Side-chain substitutions in a nanobody against an Aliagarivorans cupin

A tryptophan sits in a strand of the target, a cupin domain-containing protein from Aliagarivorans, at a site that also includes other hydrophobic strand residues, a long proline-rich loop and a short run of serines and acids. The binder is a nanobody, altered in steps that each start from the best design so far, the incumbent. All structures and changes in binding come from a computational model, and none is measured.

Target sequence: MVKHILMRTTEQGSELLEQAVPKSEPIALPQANAEPAPLTGWSSRMVEDMGLSMLKLTITEDAAEFPIHSSDEPWLAYVVCGQGTLYSGSHQQDKGTGIEYQAGDYISFEANTPHGWLNRANYSEILFVKKSK

Starting nanobody: QVQLQESGGGLVQAGGSLRLSCAASERIGSNVYVGWFRQAPGREREFLAQIFIGLSATYYAESVKDRTTISRDNAKNTVYLEMNNLNADDTGIYFCAAYRYPDADSGELTLYWGQGTQVTVSS

Computed backbone of the complex, before any changes:
Amino acid sequence: MVKHILMRTTEQGSELLEQAVPKSEPIALPQANAEPAPLTGWSSRMVEDMGLSMLKLTITEDAAEFPIHSSDEPWLAYVVCGQGTLYSGSHQQDKGTGIEYQAGDYISFEANTPHGWLNRANYSEILFVKKSK
Amino acid sequence: QVQLQESGGGLVQAGGSLRLSCAASERIGSNVYVGWFRQAPGREREFLAQIFIGLSATYYAESVKDRTTISRDNAKNTVYLEMNNLNADDTGIYFCAAYRYPDADSGELTLYWGQGTQVTVSS
């Protein structure tokens, strides 16, 4: 079980607390005329604390391409393991330049920057961080 | 159990814009998706836009992405849909839905629909 360990400051020094982090969940994508379906091979897990949000994206070998999407918030990402191609572009049928990423790479996303992903590893993990609202 | 209520529908002139609200009865969890859909008379329900609350990650149907914006206000537990340059084909009942896959092994979708709000575009 993944834990969230909290170190809290007290007048006497410090306090240790812990809580469970929920299991990773499949990423949902809508279909044109049907209920949303899971995007094969993509799941995420999020923790929020101290004014920050951290998301771990987990990608398996059979992962489908993650189509072009964006966030209205900026994100900083770190590739924990794995590799793939990060696409730029305004929409799926007009994808722009792709760039390879690998373990150890950092990726910055400005707000409202369209992008998509193609995994090229048996297993990948990417950690994302943003300010919480 | 979360309940969703759409508002902001009504009569709109062609070329105009709409702004719909989807108010949730309680805080929407960060692992939840909220989507906007619509249904014209005699047609299947059609996806328009989705937001993943925790990431504020947005995804749009290609047919409407150039004139549509989905957004959220976490303080109000509300998700919005704005759509510009409306035409008669945009007439229909607009629904919001909240969903997630809490158990990947079962493949079971937890999905809640709002009641819908009518949008009518006239010339």

Residues are numbered sequentially along each chain, without an antibody scheme. At the start, the nanobody's CDR1 and CDR3 meet the target's proline-rich loop between Glu25 and Pro38, while CDR2 runs along target Ser70 to Glu73 and reaches the tryptophan, Trp75.

The first step is Gln50Met in CDR2, where the glutamine hydrogen-bonds to the backbone of target Ala28 and rests on Pro30. Predicted binding is reduced, and Gln50 stays. Methionine lies against target Leu29, Pro30 and Pro36, but this added nonpolar contact apparently does not repay the lost hydrogen bond.

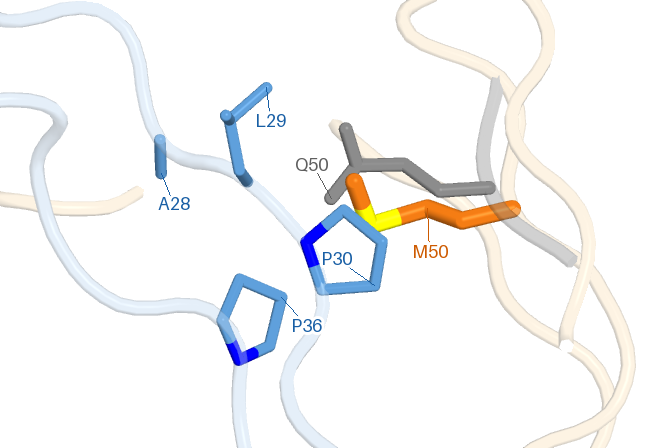
Gln50Met beside target Ala28, Leu29, Pro30 and Pro36, with the old side chain gray, the new one orange and target residues blue. Only one of the repeated predictions is pictured each time, with dashes for its possible hydrogen bonds; the discussion ignores those that don't recur across predictions.

Tyr59Lys replaces a CDR2 ring that lies against target Leu29 and Pro67. Computed binding goes down sharply, so the starting design remains the incumbent. The variant cannot be placed on the target with confidence, which leaves its contacts unknown. A flexible, charged chain is plausibly a poor substitute for a ring among these nonpolar residues.

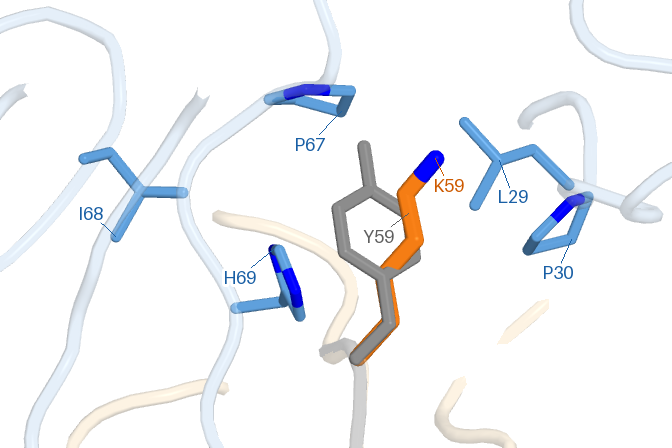
Tyr59Lys, laid onto the earlier design's pose, near target Leu29, Pro30, Pro67 and His69.

Tyr59Phe removes only the hydroxyl from the same ring beside target Leu29 and Pro67. Predicted affinity is higher, and this variant becomes the incumbent. Phenylalanine settles against target Leu29, Pro30, Phe66 and His69, while binder Arg27 gains a salt bridge to target Glu48. The largely hydrophobic patch probably accepts the ring more readily when no polar group has to shed water.

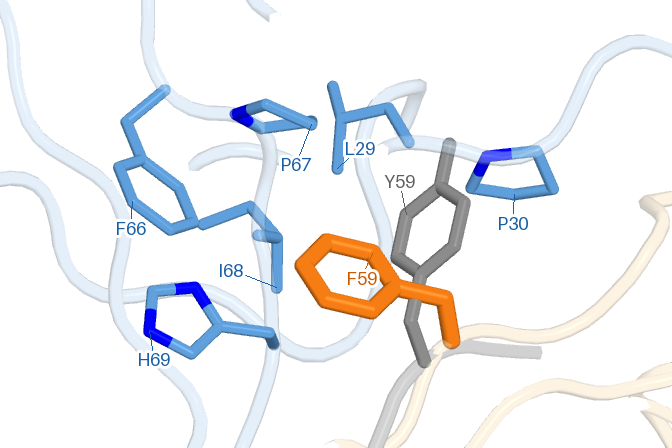
Tyr59Phe among target Leu29, Pro30, Phe66, Pro67 and His69.

Next door in CDR2, Thr58Tyr changes a residue whose backbone hydrogen-bonds to that of target Ser70. Predicted binding is improved, and Tyr58 is carried forward. The backbone bond survives, the ring extends over target Ser70, Ser71 and Asp72, and a hydrogen bond forms to target Asn112. The benefit seems to come from covering more surface while preserving the main-chain pairing.

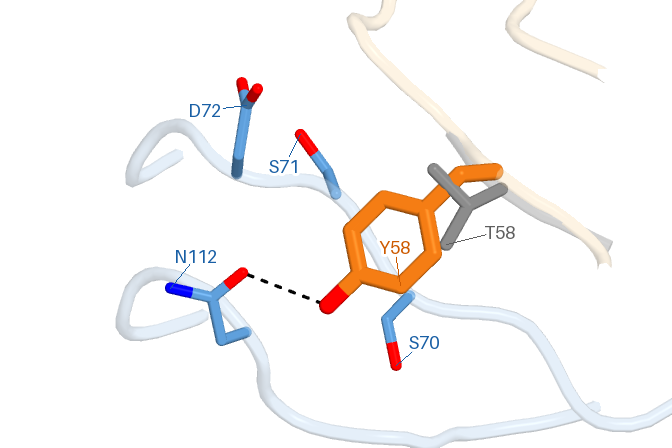
Thr58Tyr with target Ser70, Ser71, Asp72 and Asn112.

Ala57Val + Tyr101His alters two loops together. In CDR2, Ala57 only grazes target His69, Ser70 and Ser71; in CDR3, Tyr101 lies against target Pro26, Ala28, Ala37 and Pro38 and hydrogen-bonds to the Pro36 backbone. Computed binding goes down, and neither substitution is kept. Valine makes firmer contact with target His69 and Ser71, but histidine shifts to target Glu25 and the Pro26 backbone, and binder Asn31 loses its hold on Glu25. Lost packing at position 101 is a plausible cause, although the two effects cannot be separated.

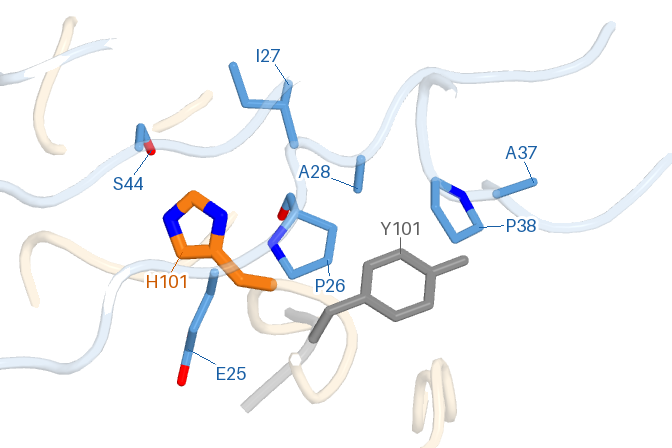
Tyr101His near target Glu25, Pro26, Ala28, Ala37 and Pro38.

Tyr101Phe is then made alone, at the same tyrosine that sits in the proline-rich loop and bonds to the backbone of target Pro36. Predicted affinity is higher, so Phe101 joins the incumbent. The hydrogen bond is gone, but the ring touches target Pro26, Ala28, Pro36, Ala37 and Pro38. Prolines often stack well against aromatic rings, and this nonpolar lining appears to reward packing more than the hydroxyl's bond.

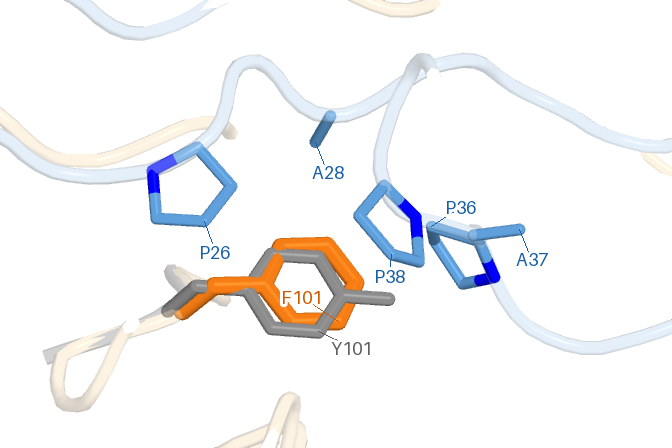
Tyr101Phe among target Pro26, Ala28, Pro36, Ala37 and Pro38.

Phe59Tyr restores the hydroxyl to a ring that now contacts target Leu29, Pro30, Phe66, Pro67 and His69. With it, predicted binding is reduced, and Phe59 stays. Tyrosine keeps Leu29, Pro67 and His69 but loses Pro30 and Phe66, supporting the inference that the hydroxyl hinders the ring's fit.

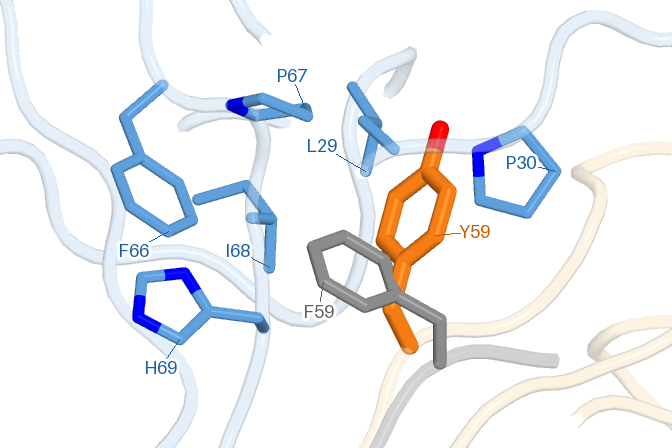
Phe59Tyr with target Leu29, Pro30, Phe66, Pro67 and His69.

In CDR1, Tyr33Phe changes a residue that rests on target Ile27 and Ala28 and hydrogen-bonds to the Ala28 backbone. Predicted binding is essentially unchanged, and the incumbent keeps Tyr33. Phenylalanine covers the same residues without the bond, and binder Phe52 gains contact with Ile27. The hydroxyl may contribute about as much as it costs to bury.

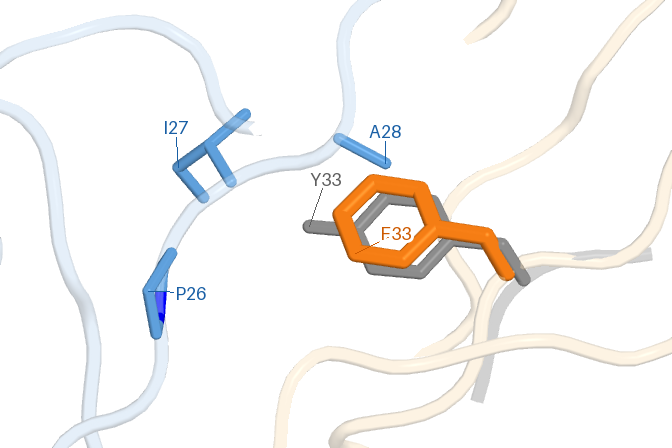
Tyr33Phe beside target Pro26, Ile27 and Ala28.

Leu111Lys replaces a CDR3 leucine that leans on target Glu35. Predicted affinity is much lower, and the leucine is retained. Lysine forms a salt bridge with Glu35 and touches target Pro36, so the contacts do not explain the loss. One possibility is that the ion pair fails to offset the cost of drawing its charges out of water.

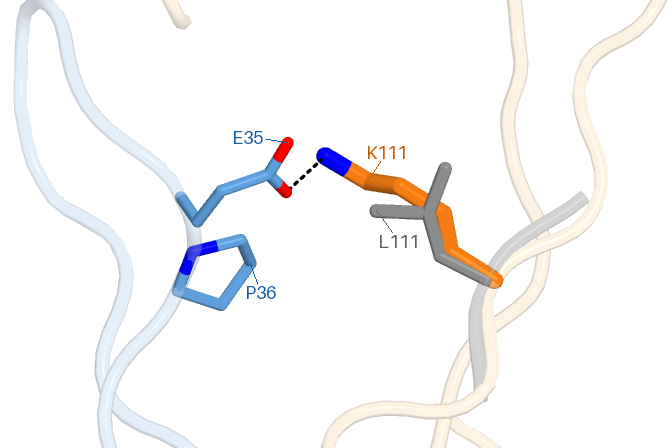
Leu111Lys with target Glu35 and Pro36.

Tyr33Pro returns to the CDR1 ring that covers target Ile27 and Ala28. Computed binding goes down steeply, and the variant is set aside. Proline scarcely reaches Ala28, binder Asn31 loses its bond to target Glu25, and binder Phe47 parts from target Ala32. New contacts from binder Ser30 and Asn31 to target Ser44, Met46 and Glu48 suggest that proline displaces CDR1 as well as removing its ring.

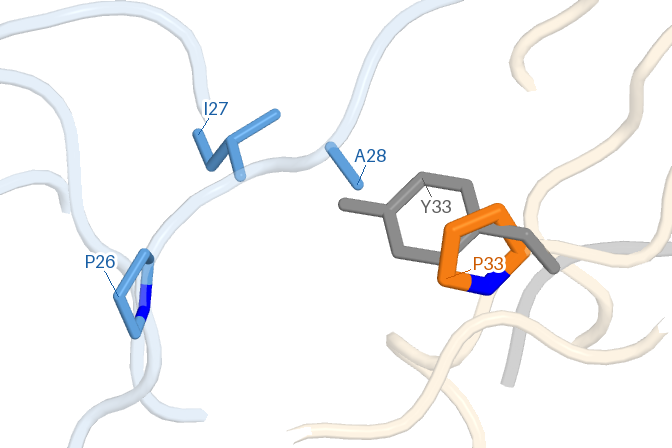
Tyr33Pro beside target Pro26, Ile27 and Ala28.

Ser56Lys alters a CDR2 serine that bonds to target Ser71 through its backbone, bonds to Asp72 through both backbone and side chain, and touches Glu73. Predicted binding is greatly reduced, leaving the incumbent in place. Lysine keeps the backbone bond to Asp72 and lies along both acids without forming a salt bridge. The Ser71 bond disappears, as does the salt bridge from binder Arg72 to target Glu73. The long chain probably crowds this spot, and its charge may repel the arginine.

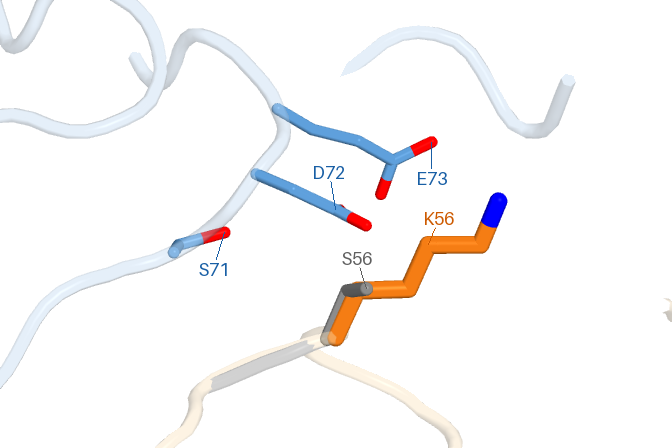
Ser56Lys with target Ser71, Asp72 and Glu73.

Phe101Leu exchanges the CDR3 ring, which touches target Pro26, Ala28 and Pro36 to Pro38, for a branched chain. The result is a far lower predicted affinity, and Phe101 stays. Leucine reaches Pro26, Ala28 and Pro38 but misses Pro36 and Ala37. Hydrophobicity alone seems insufficient without the breadth of a ring.

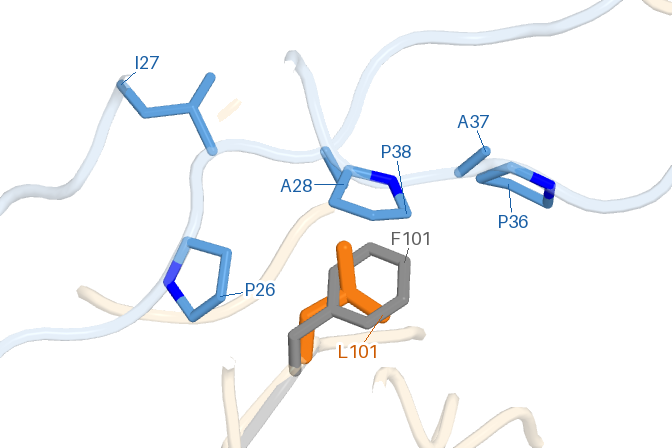
Phe101Leu among target Pro26, Ala28, Pro36, Ala37 and Pro38.

Phe52Leu changes a CDR2 residue that only brushes target Ser44 and Leu55. Computed binding goes down, so the phenylalanine remains. Leucine has no consistent contact with the target, and the binder's own Leu55 loses a backbone hydrogen bond to target Trp75. Position 52 may therefore help to hold the neighbouring part of CDR2 in place.

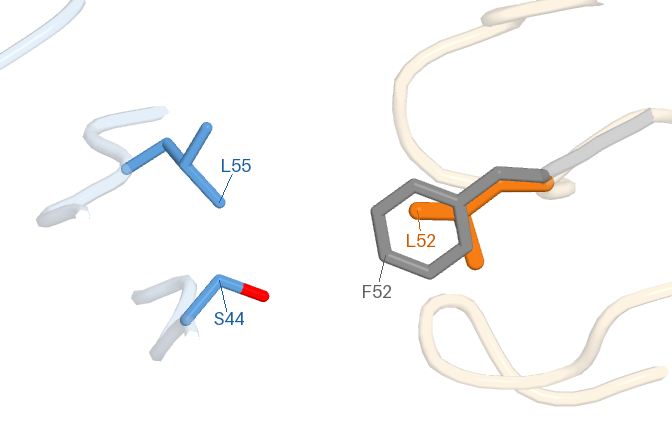
Phe52Leu near target Ser44 and Leu55.

Tyr33Phe + Ser56Gly changes both the tyrosine on target Ile27 and Ala28 and the serine against target Ser71, Asp72 and Glu73. Predicted binding is improved, and both substitutions enter the incumbent. Phe33 keeps its packing, while Gly56 retains only the backbone bond to Asp72. Elsewhere, binder Phe52 reaches target Ile27, binder Leu55 reaches target Phe128, and binder Arg72 gains a salt bridge to target Asp72. Because Tyr33Phe alone is neutral on the same incumbent, the gain probably depends on the glycine, alone or in combination. Its small size and backbone freedom may let CDR2 seat more closely.

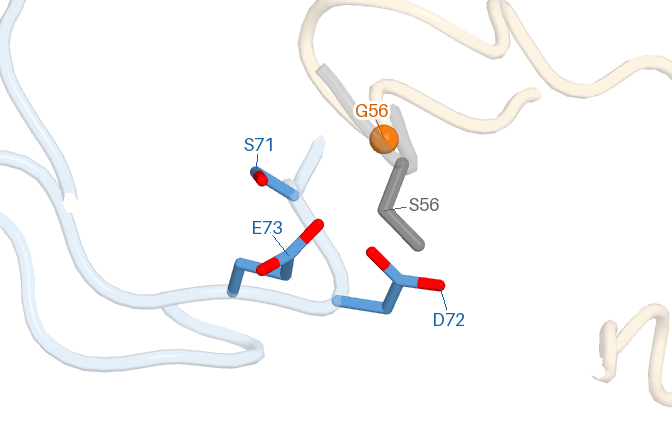
Ser56Gly with target Ser71, Asp72 and Glu73.

Phe101Met replaces the ring now resting on target Pro26, Ala28, Ala37 and Pro38. Predicted affinity is lower, and the substitution is dropped. Methionine touches the same residues, so a change of partners is not the cause. As with leucine, the likely deficit is the lack of a flat, rigid face against the prolines.

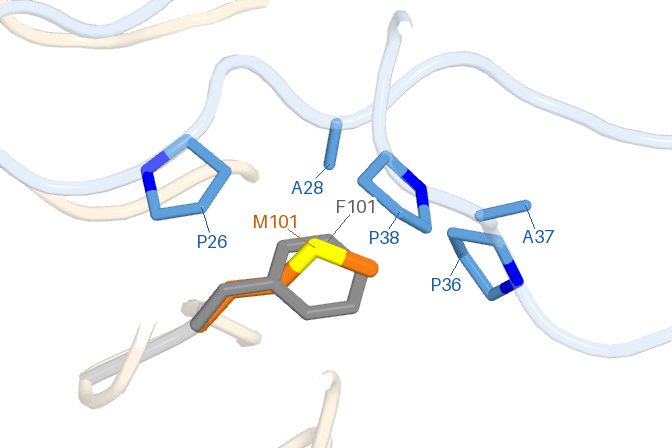
Phe101Met among target Pro26, Ala28, Pro36, Ala37 and Pro38.

Phe52Met changes a ring that now contacts target Ile27 and Leu55. Computed binding holds about level, and the incumbent keeps Phe52. Methionine retains Ile27 only, and binder Leu55 loses target Phe128. Its longer, unbranched chain may fill the space better than leucine does, though the two are tested on different incumbents.

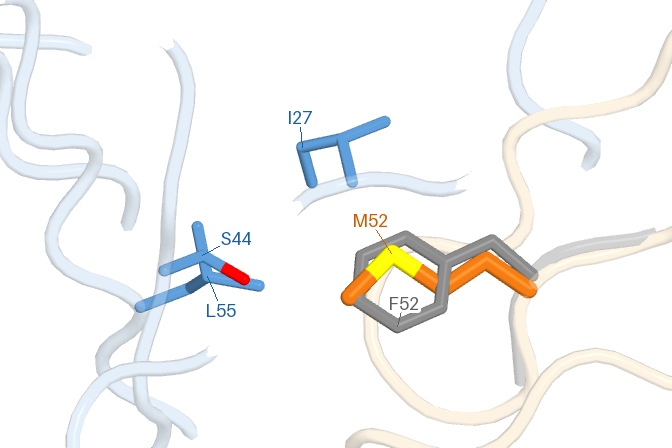
Phe52Met near target Ile27, Ser44 and Leu55.

The best design overall carries Tyr33Phe + Ser56Gly + Thr58Tyr + Tyr59Phe + Tyr101Phe. Its predicted binding is greatly improved over the starting nanobody, and its interface is modelled with confidence.

Final nanobody: QVQLQESGGGLVQAGGSLRLSCAASERIGSNVFVGWFRQAPGREREFLAQIFIGLGAYFYAESVKDRTTISRDNAKNTVYLEMNNLNADDTGIYFCAAYRFPDADSGELTLYWGQGTQVTVSS

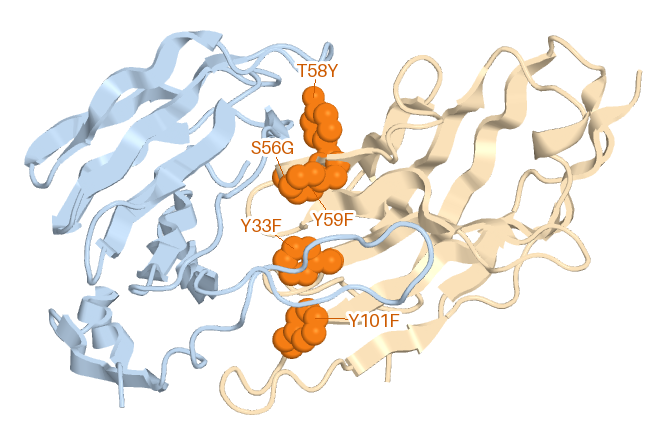
The whole final complex, with the target pale blue, the binder pale orange and the side chains that differ from the start as orange spheres.

Against this target, the predictions favor an interface carried by aromatic rings at binder positions 58, 59 and 101. Phenylalanine is preferred at 101, within the proline-rich loop, and at 59, against target Pro30, Phe66, Pro67 and His69. Tyrosine suits 58, where it can reach target Asn112, and either ring serves at 33. They also favor keeping the CDR2 backbone paired with target Ser70 and Asp72, with a small residue at 56, best as glycine alongside Phe33. Glutamine at 50, leucine at 111, and phenylalanine or methionine at 52 complete the pattern.

The same predictions argue against non-aromatic chains at 101, a hydroxyl at 59 or 101, proline at 33, methionine at 50 and leucine at 52. They strongly disfavor lysine at 56, 59 and 111, even where an acidic target residue lies within reach.